Interviewer: The target is a bacterial HAD family hydrolase: MQIRCAAFLFDLDGVLVDSRRVVERTCRRWALRHQLDPELVLRIAHGRRSRDTVKTAAPHLNTEEEAAWLDAAELADVDGLIALAGAGKLLATLPPDRWAVVTSCGRALAERRLSSVGLPLPQTLVTGEDVPHGKPAPDGYLLGARRLGRAVARCIVFEDAPAGIAAARAAGAQVVGVTSMVAASDLTGADATIRDFAALHVRPDGDDFVVSGLC

The starting minibinder is: DREERARRIFREMIAAALKLLRRIRASGDGDSDSASLRFQLQILIANLRWIAKANPELTPRFERLLRRLRRQ

Backbone model:
């Protein structure tokens, strides 16, 4: 299976960076502090901004205060972060104006995570701070495509979270699910899947790219 | 003290659940706002069940909430 695209829109966590251990530590600590079910909180948090997680999981708490707590805890913790296999090699081969990172993280956290695992900082970085509505709303992916100067329908999105796949579909992008966090059966709506970028091949073809190594 | 904190949290979450239920009943069926509110209510019920499992004295109050939810 092959997909043709003009540009690439990458989610960060679970796609370029395996942040599972950090996110699990932080979310479990927050959930237990508030007597919430940690497994439920983790499922809600997957792919969402901290404030969206708090509002959904604990509408009885102060959203701003609790989101600030979560953000600070994640910013302080880089233990166990690693790049997904093949991510660095892929990004090094792409022209800087043909890819963006679109993340629910704030800018400081996104940059810290990319740096911590030795991945290049994108020329175009769209964060949770840049949009009025977080995933599953399409705002981030639409903004990413706009900043690259490409029609979103000509972009390929890489996502690991159901909320992120919903955002990419709502934007009208092609979407590849990354099975780093959940099984392919939990990523319904993706056009294809990959486990990581090790077997992914990208070939220039005119002004486009042809992507292969997809399931 | 832990028991009193759990009772306070439980009361706050019950109040939030009832507020969501009133908003859902004020919404039209099939409204996208109604679907979001129902999801939030489902999550809140799951967390209330979690607390009640650890604090059995709260089970009768949780059961009363469940009965109110079934009355549509």
């Amino acid at each position: 299976m092959q997909i043709r695209c003009a540009a690439f829109l990458f989610d960060l966590d679970g796609v370029l960076v395996d942040s599972r251990r950090v996110v699990e530590r932080t979310c479990r600590r927050w959930a237990l502090r508030h007597q919430l079910d940690p497994e439920l909180v983790l499922r809600i948090a997957h792919g969402r901004r901290s404030r969206d997680t708090v509002k959904t999981a604990a509408p009885h708490l102060n959203t701003e205060e609790e989101a600030a707590w979560l953000d600070a805890a994640e910013l302080a913790d880089v233990d166990g972060l690693i790049a997904l296999a093949g991510a660095g090699k892929l990004l090094a081969t792409l022209p800087p104006d043909r890819w963006a990172v679109v993340t629910s993280c704030g800018r400081a956290l996104a940059e810290r995570r990319l740096s911590s695992v030795g991945l290049p900082l994108p020329q175009t970085l769209v964060t949770g701070e840049d949009v009025p509505h977080g995933k599953p709303a399409p705002d981030g992916y639409l903004l990413g495509a706009r900043r690259l100067g490409r029609a979103v329908a000509r972009c390929i999105v890489f996502e690991d979270a159901p909320a992120g796949i919903a955002a990419a579909r709502a934007a009208g992008a092609q979407v590849v699910g990354v099975t780093s966090m959940v099984a392919a059966s939990d990523l319904t709506g993706a056009d294809a899947t990959i486990r990581d970028f090790a077997a992914l091949h990208v070939r220039p073809d005119g002004d486009d790219f042809v992507v292969s190594g997809l399931c | 003290d832990r028991e009193e904190r759990a009772r306070r949290i439980f009361r706050e979450m019950i109040a939030a659940a009832l507020k969501l239920l009133r908003r859902i009943r004020a919404s039209g069926d099939g409204d996208s706002d109604s679907a979001s509110l129902r999801f939030q209510l489902q999550i809140l019920i799951a967390n209330l069940r979690w607390i009640a499992k650890a604090n059995p004295e709260l089970t009768p109050r949780f059961e009363r909430l469940l009965r109110r939810l079934r009355r549509q």

Designer: Every structure and outcome here reflects a computed prediction of the interface, not a laboratory measurement.

Interviewer: What does W50R do to the binder?

Designer: It is predicted to impair binding. W50 rests against target L36, D37 and P38, and with arginine there is no reliable pose. A possible charge pair with D37 seems a poor substitute for the broad aromatic ring.

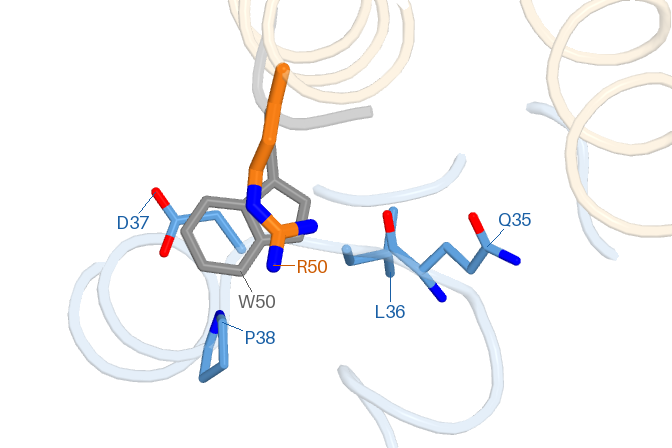
W50R beside target Q35, L36, D37 and P38, with the old side chain gray, the new one orange and target residues blue. The close-ups each come from a single predicted structure, whose polar contacts are dashed; the text counts only contacts that most of the models share.

Interviewer: And L44F+N47S?

Designer: Predicted binding is far weaker. In the parent sequence, L44 touches target P59, while N47 meets target L36 and hydrogen-bonds to the backbone of D37 and A57. This design cannot be placed with confidence. Serine may be too short for those bonds, or phenylalanine too bulky.

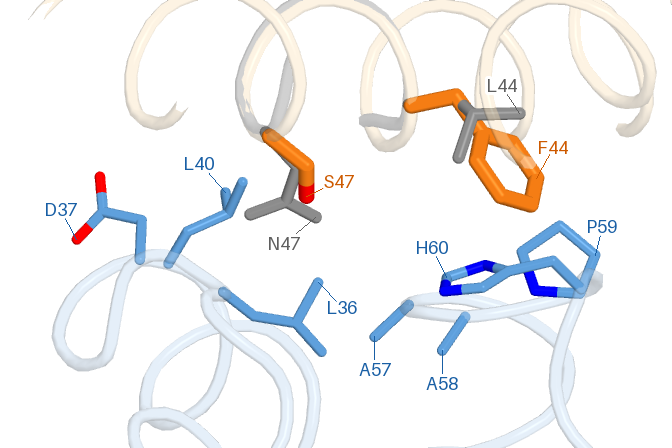
L44F+N47S laid onto the parent's pose, with target L36, D37, L40, A57, A58, P59 and H60.

Interviewer: What about Q40R?

Designer: Predicted binding is essentially unchanged. Glutamine grazes target K55 and T56, and arginine lies more fully against T56, apparently to little effect. The edit is not kept.

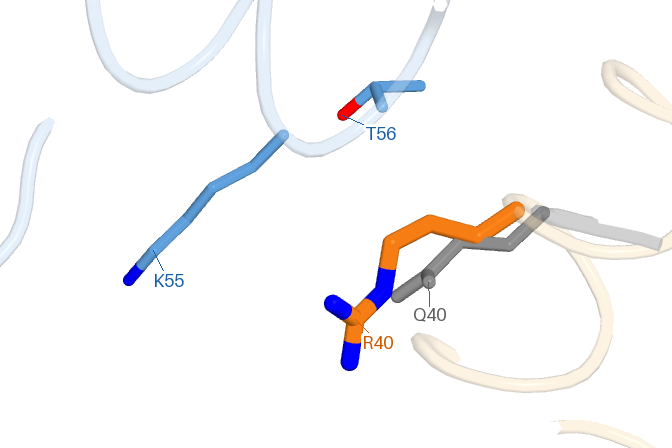
Q40R near target K55 and T56.

Interviewer: How does A6Y+I43Y fare?

Designer: It is expected to be a much weaker binder. A6 only brushes target Q35, but I43 nestles among target L40, I44, T56 and A57. No dependable pose emerges. Tyrosine may overfill that largely nonpolar patch, though either edit could be responsible.

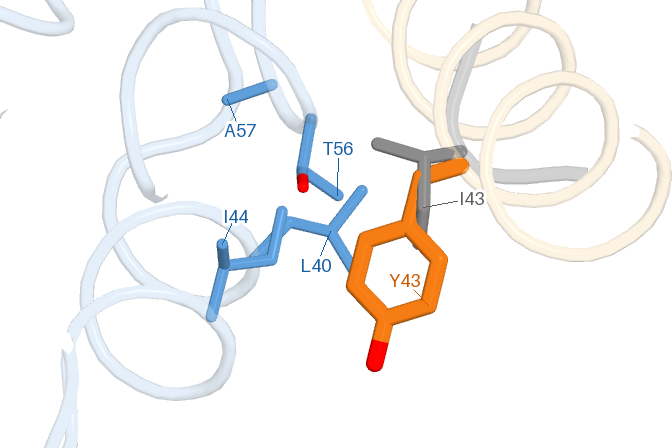
I43Y with target L40, I44, T56 and A57.

Interviewer: And I43V+N55H?

Designer: This pair is predicted to improve binding, and it becomes the parent sequence. Valine reaches the same four target residues as isoleucine, and binder W50 gains contact with target Q35. Binder position 55, in a loop, has no lasting contact before or after. The smaller valine may let the helix settle better, but neither edit is tested alone.

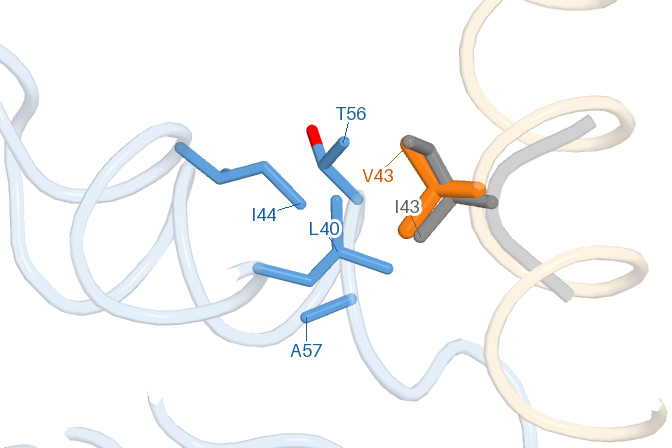
I43V with target L40, I44, T56 and A57.

Interviewer: What happens with A6N?

Designer: Predicted binding is weaker. Asparagine forms a hydrogen bond to target Q35, which alanine hardly reaches, so the contacts do not explain the loss.

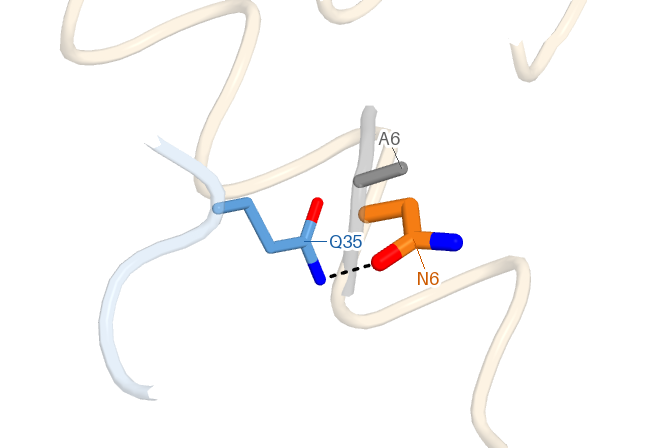
A6N beside target Q35.

Interviewer: And R2S+V43H?

Designer: It is predicted to impair binding severely, leaving no trustworthy pose. Binder R2 has no consistent contact in the parent sequence, whereas V43 occupies the patch around target L40 and I44. A larger, polar ring there is the likelier cause, though that is an inference.

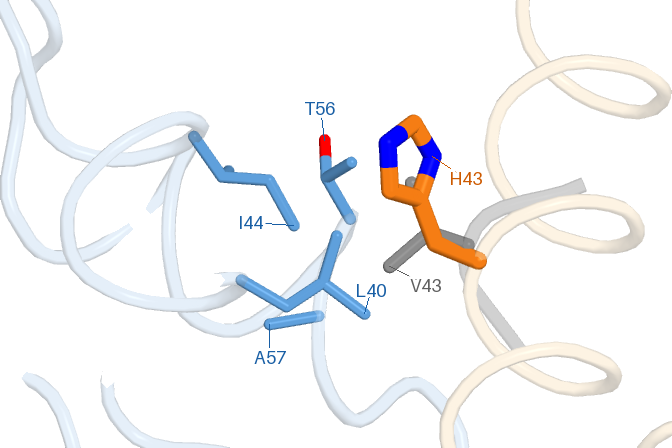
V43H with target L40, I44, T56 and A57.

Interviewer: What does Q40R+N47Q give?

Designer: This design is expected to be a stronger binder, and both edits carry forward. R40 leans on target T56. Q47 keeps the contact with target L36 and the backbone bond to D37, loses the bond to A57, and reaches L40. Binder F39 gains target I44 and R48, while binder A16 and V43 lose target H60 and A57, respectively. Since Q40R alone makes little difference earlier, the longer glutamine probably matters, perhaps together with arginine.

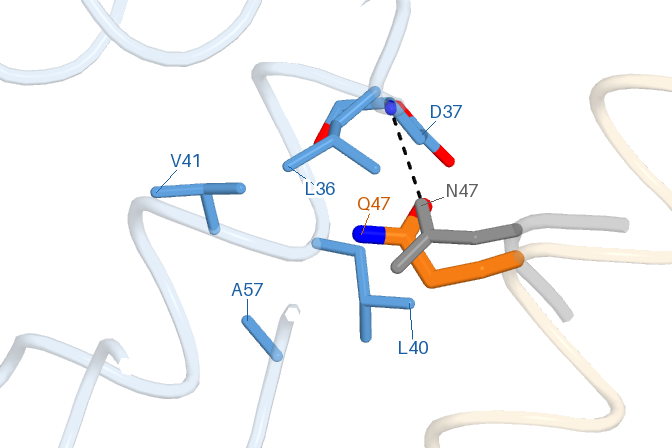
N47Q among target L36, D37, L40, V41 and A57.

Interviewer: How about E12N+I51H?

Designer: Predicted binding stays about level, so the parent sequence stands. Asparagine meets target H60 as glutamate does, and histidine, like isoleucine, only skims target Q35. Binder A16 regains H60 without evident benefit.

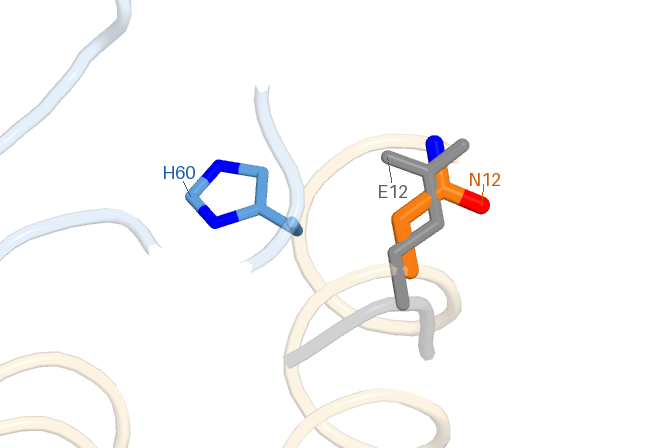
E12N beside target H60.

Interviewer: And M13L+W50K?

Designer: Predicted binding is much weaker. Leucine keeps methionine's contact with target H60 and adds P59. Lysine makes a salt bridge to target D37 but gives up L36 and P38. Binder Q47 also loses L36 and its backbone bond to D37, and binder F39 loses target I44. Taken with W50R, this suggests that charge cannot replace the ring, although M13L may contribute.

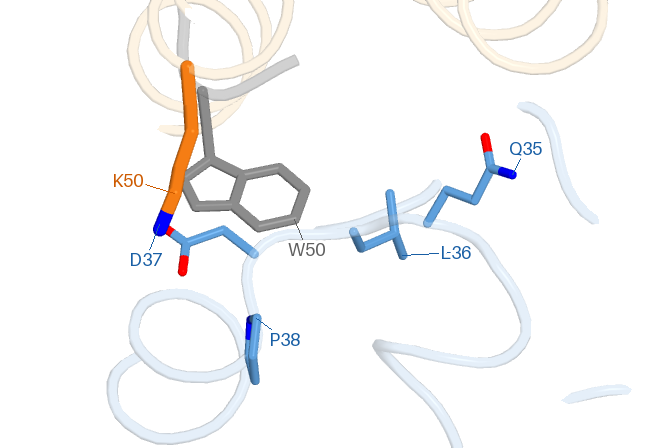
W50K with target Q35, L36, D37 and P38.

Interviewer: What comes of M13Y+R40W?

Designer: A far weaker binder is expected. M13 and R40 lie against target H60 and T56, respectively, and with both replaced the binder has no convincing placement. Either ring might crowd its site.

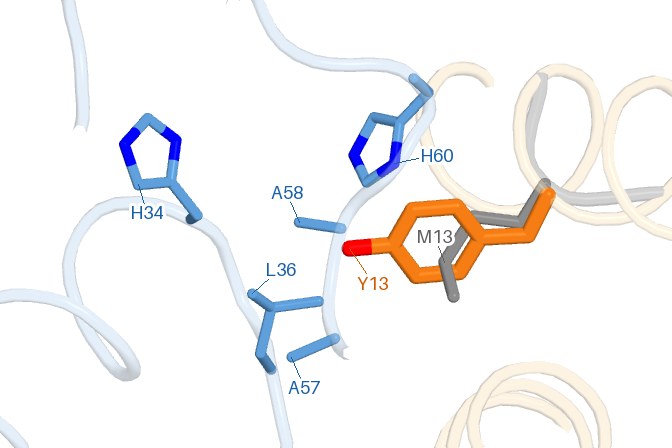
M13Y laid onto the parent's pose, with target H34, L36, A57, A58 and H60.

Interviewer: And R40Y by itself?

Designer: It is predicted to impair binding greatly. Tyrosine still touches target T56, but binder F39 loses target I44 and R48, and binder V43 loses target L40. A rigid ring here seems to dislodge its neighbors, which could also apply to R40W.

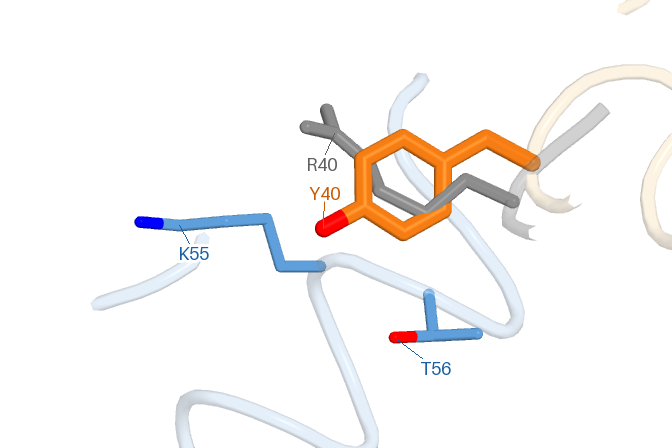
R40Y near target K55 and T56.

Interviewer: What about A46M?

Designer: It is expected to bind about as well, and is not retained. Methionine turns a glancing contact with target L40 into a fuller one, so there appears to be room but little to gain.

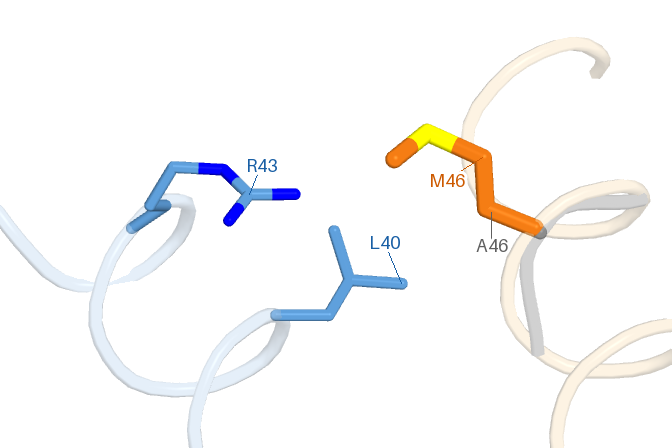
A46M near target L40 and R43.

Interviewer: And I9Y?

Designer: Predicted binding hardly moves, and the parent sequence stays. Isoleucine contacts target Q35, while tyrosine meets target H60 and L61 instead, plausibly an even trade.

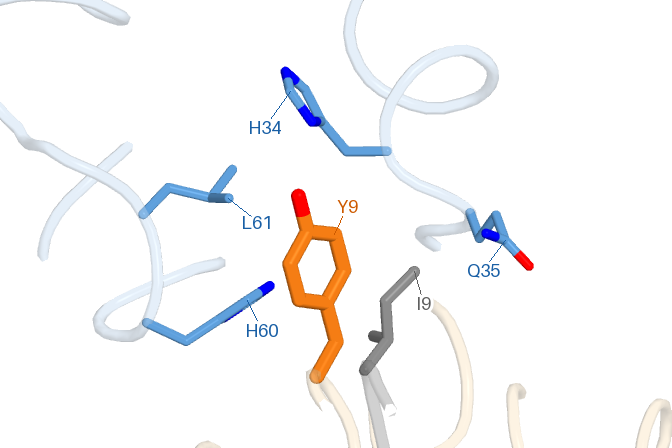
I9Y with target H34, Q35, H60 and L61.

Interviewer: How does F39Q+Q47W do?

Designer: It is expected to be a far weaker binder, and its pose is unresolved. In the parent sequence, F39 covers target I44, R48 and T56, while Q47 touches target L36 and L40 and bonds to the D37 backbone. Losing the phenyl ring could be costly, as could forcing tryptophan into glutamine's place.

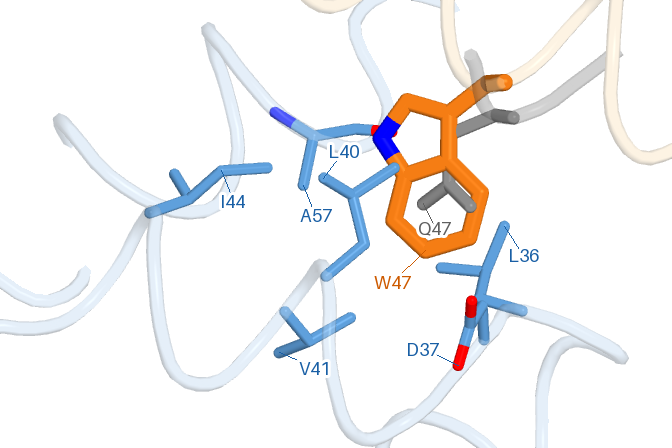
Q47W among target L36, D37, L40, V41, I44 and A57.

Interviewer: And E12Y?

Designer: Predicted binding is stronger, and the edit is kept. Glutamate contacts target H60, whereas tyrosine lies against both P59 and H60 and hydrogen-bonds to the P59 backbone. A ring with a polar tip seems to suit this loop. Elsewhere, binder R5 gains a hydrogen bond to target Q35 and binder A46 settles against target L40, while binder I9, M13 and V43 lose target Q35, H60 and L40, respectively.

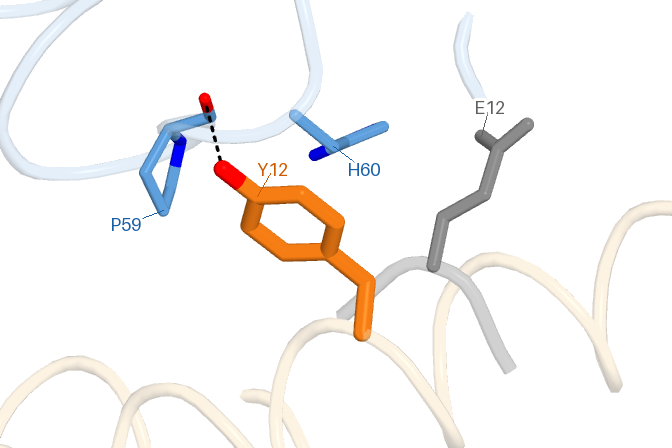
E12Y beside target P59 and H60.

Interviewer: Which design is best overall?

Designer: The one carrying E12Y+Q40R+I43V+N47Q+N55H, whose predicted binding is far stronger than the starting design's: DREERARRIFRYMIAAALKLLRRIRASGDGDSDSASLRFRLQVLIAQLRWIAKAHPELTPRFERLLRRLRRQ

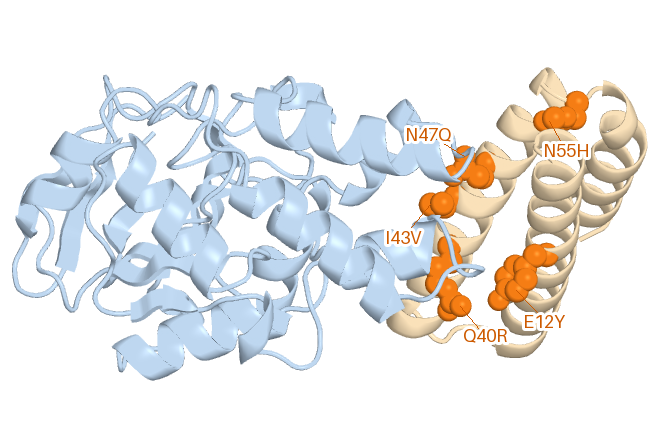
The final complex, with the target pale blue, the binder pale orange and side chains that differ from the start as orange spheres.

Interviewer: So what does this target want from a binder?

Designer: On the binder's second helix, the predictions favor aromatic F39 against target I44, R48 and T56, small nonpolar V43 against target I44 and T56, and aliphatic L44 on target P59. They favor glutamine at 47, bonded to the target's D37 backbone, and tryptophan at 50, spread across target Q35 to P38. On the first helix, Y12 engages target P59 and H60, I9 meets H60, and R5 hydrogen-bonds to target Q35 and the R33 backbone.

They disfavor positive charge in place of W50, aromatic rings at 40 and asparagine at 6. Designs with rings at 43, or serine or tryptophan at 47, also fare poorly, though those edits always come paired with another. An added hydrogen bond or salt bridge is not enough in itself, so the favored designs preserve most of the surrounding packing as well.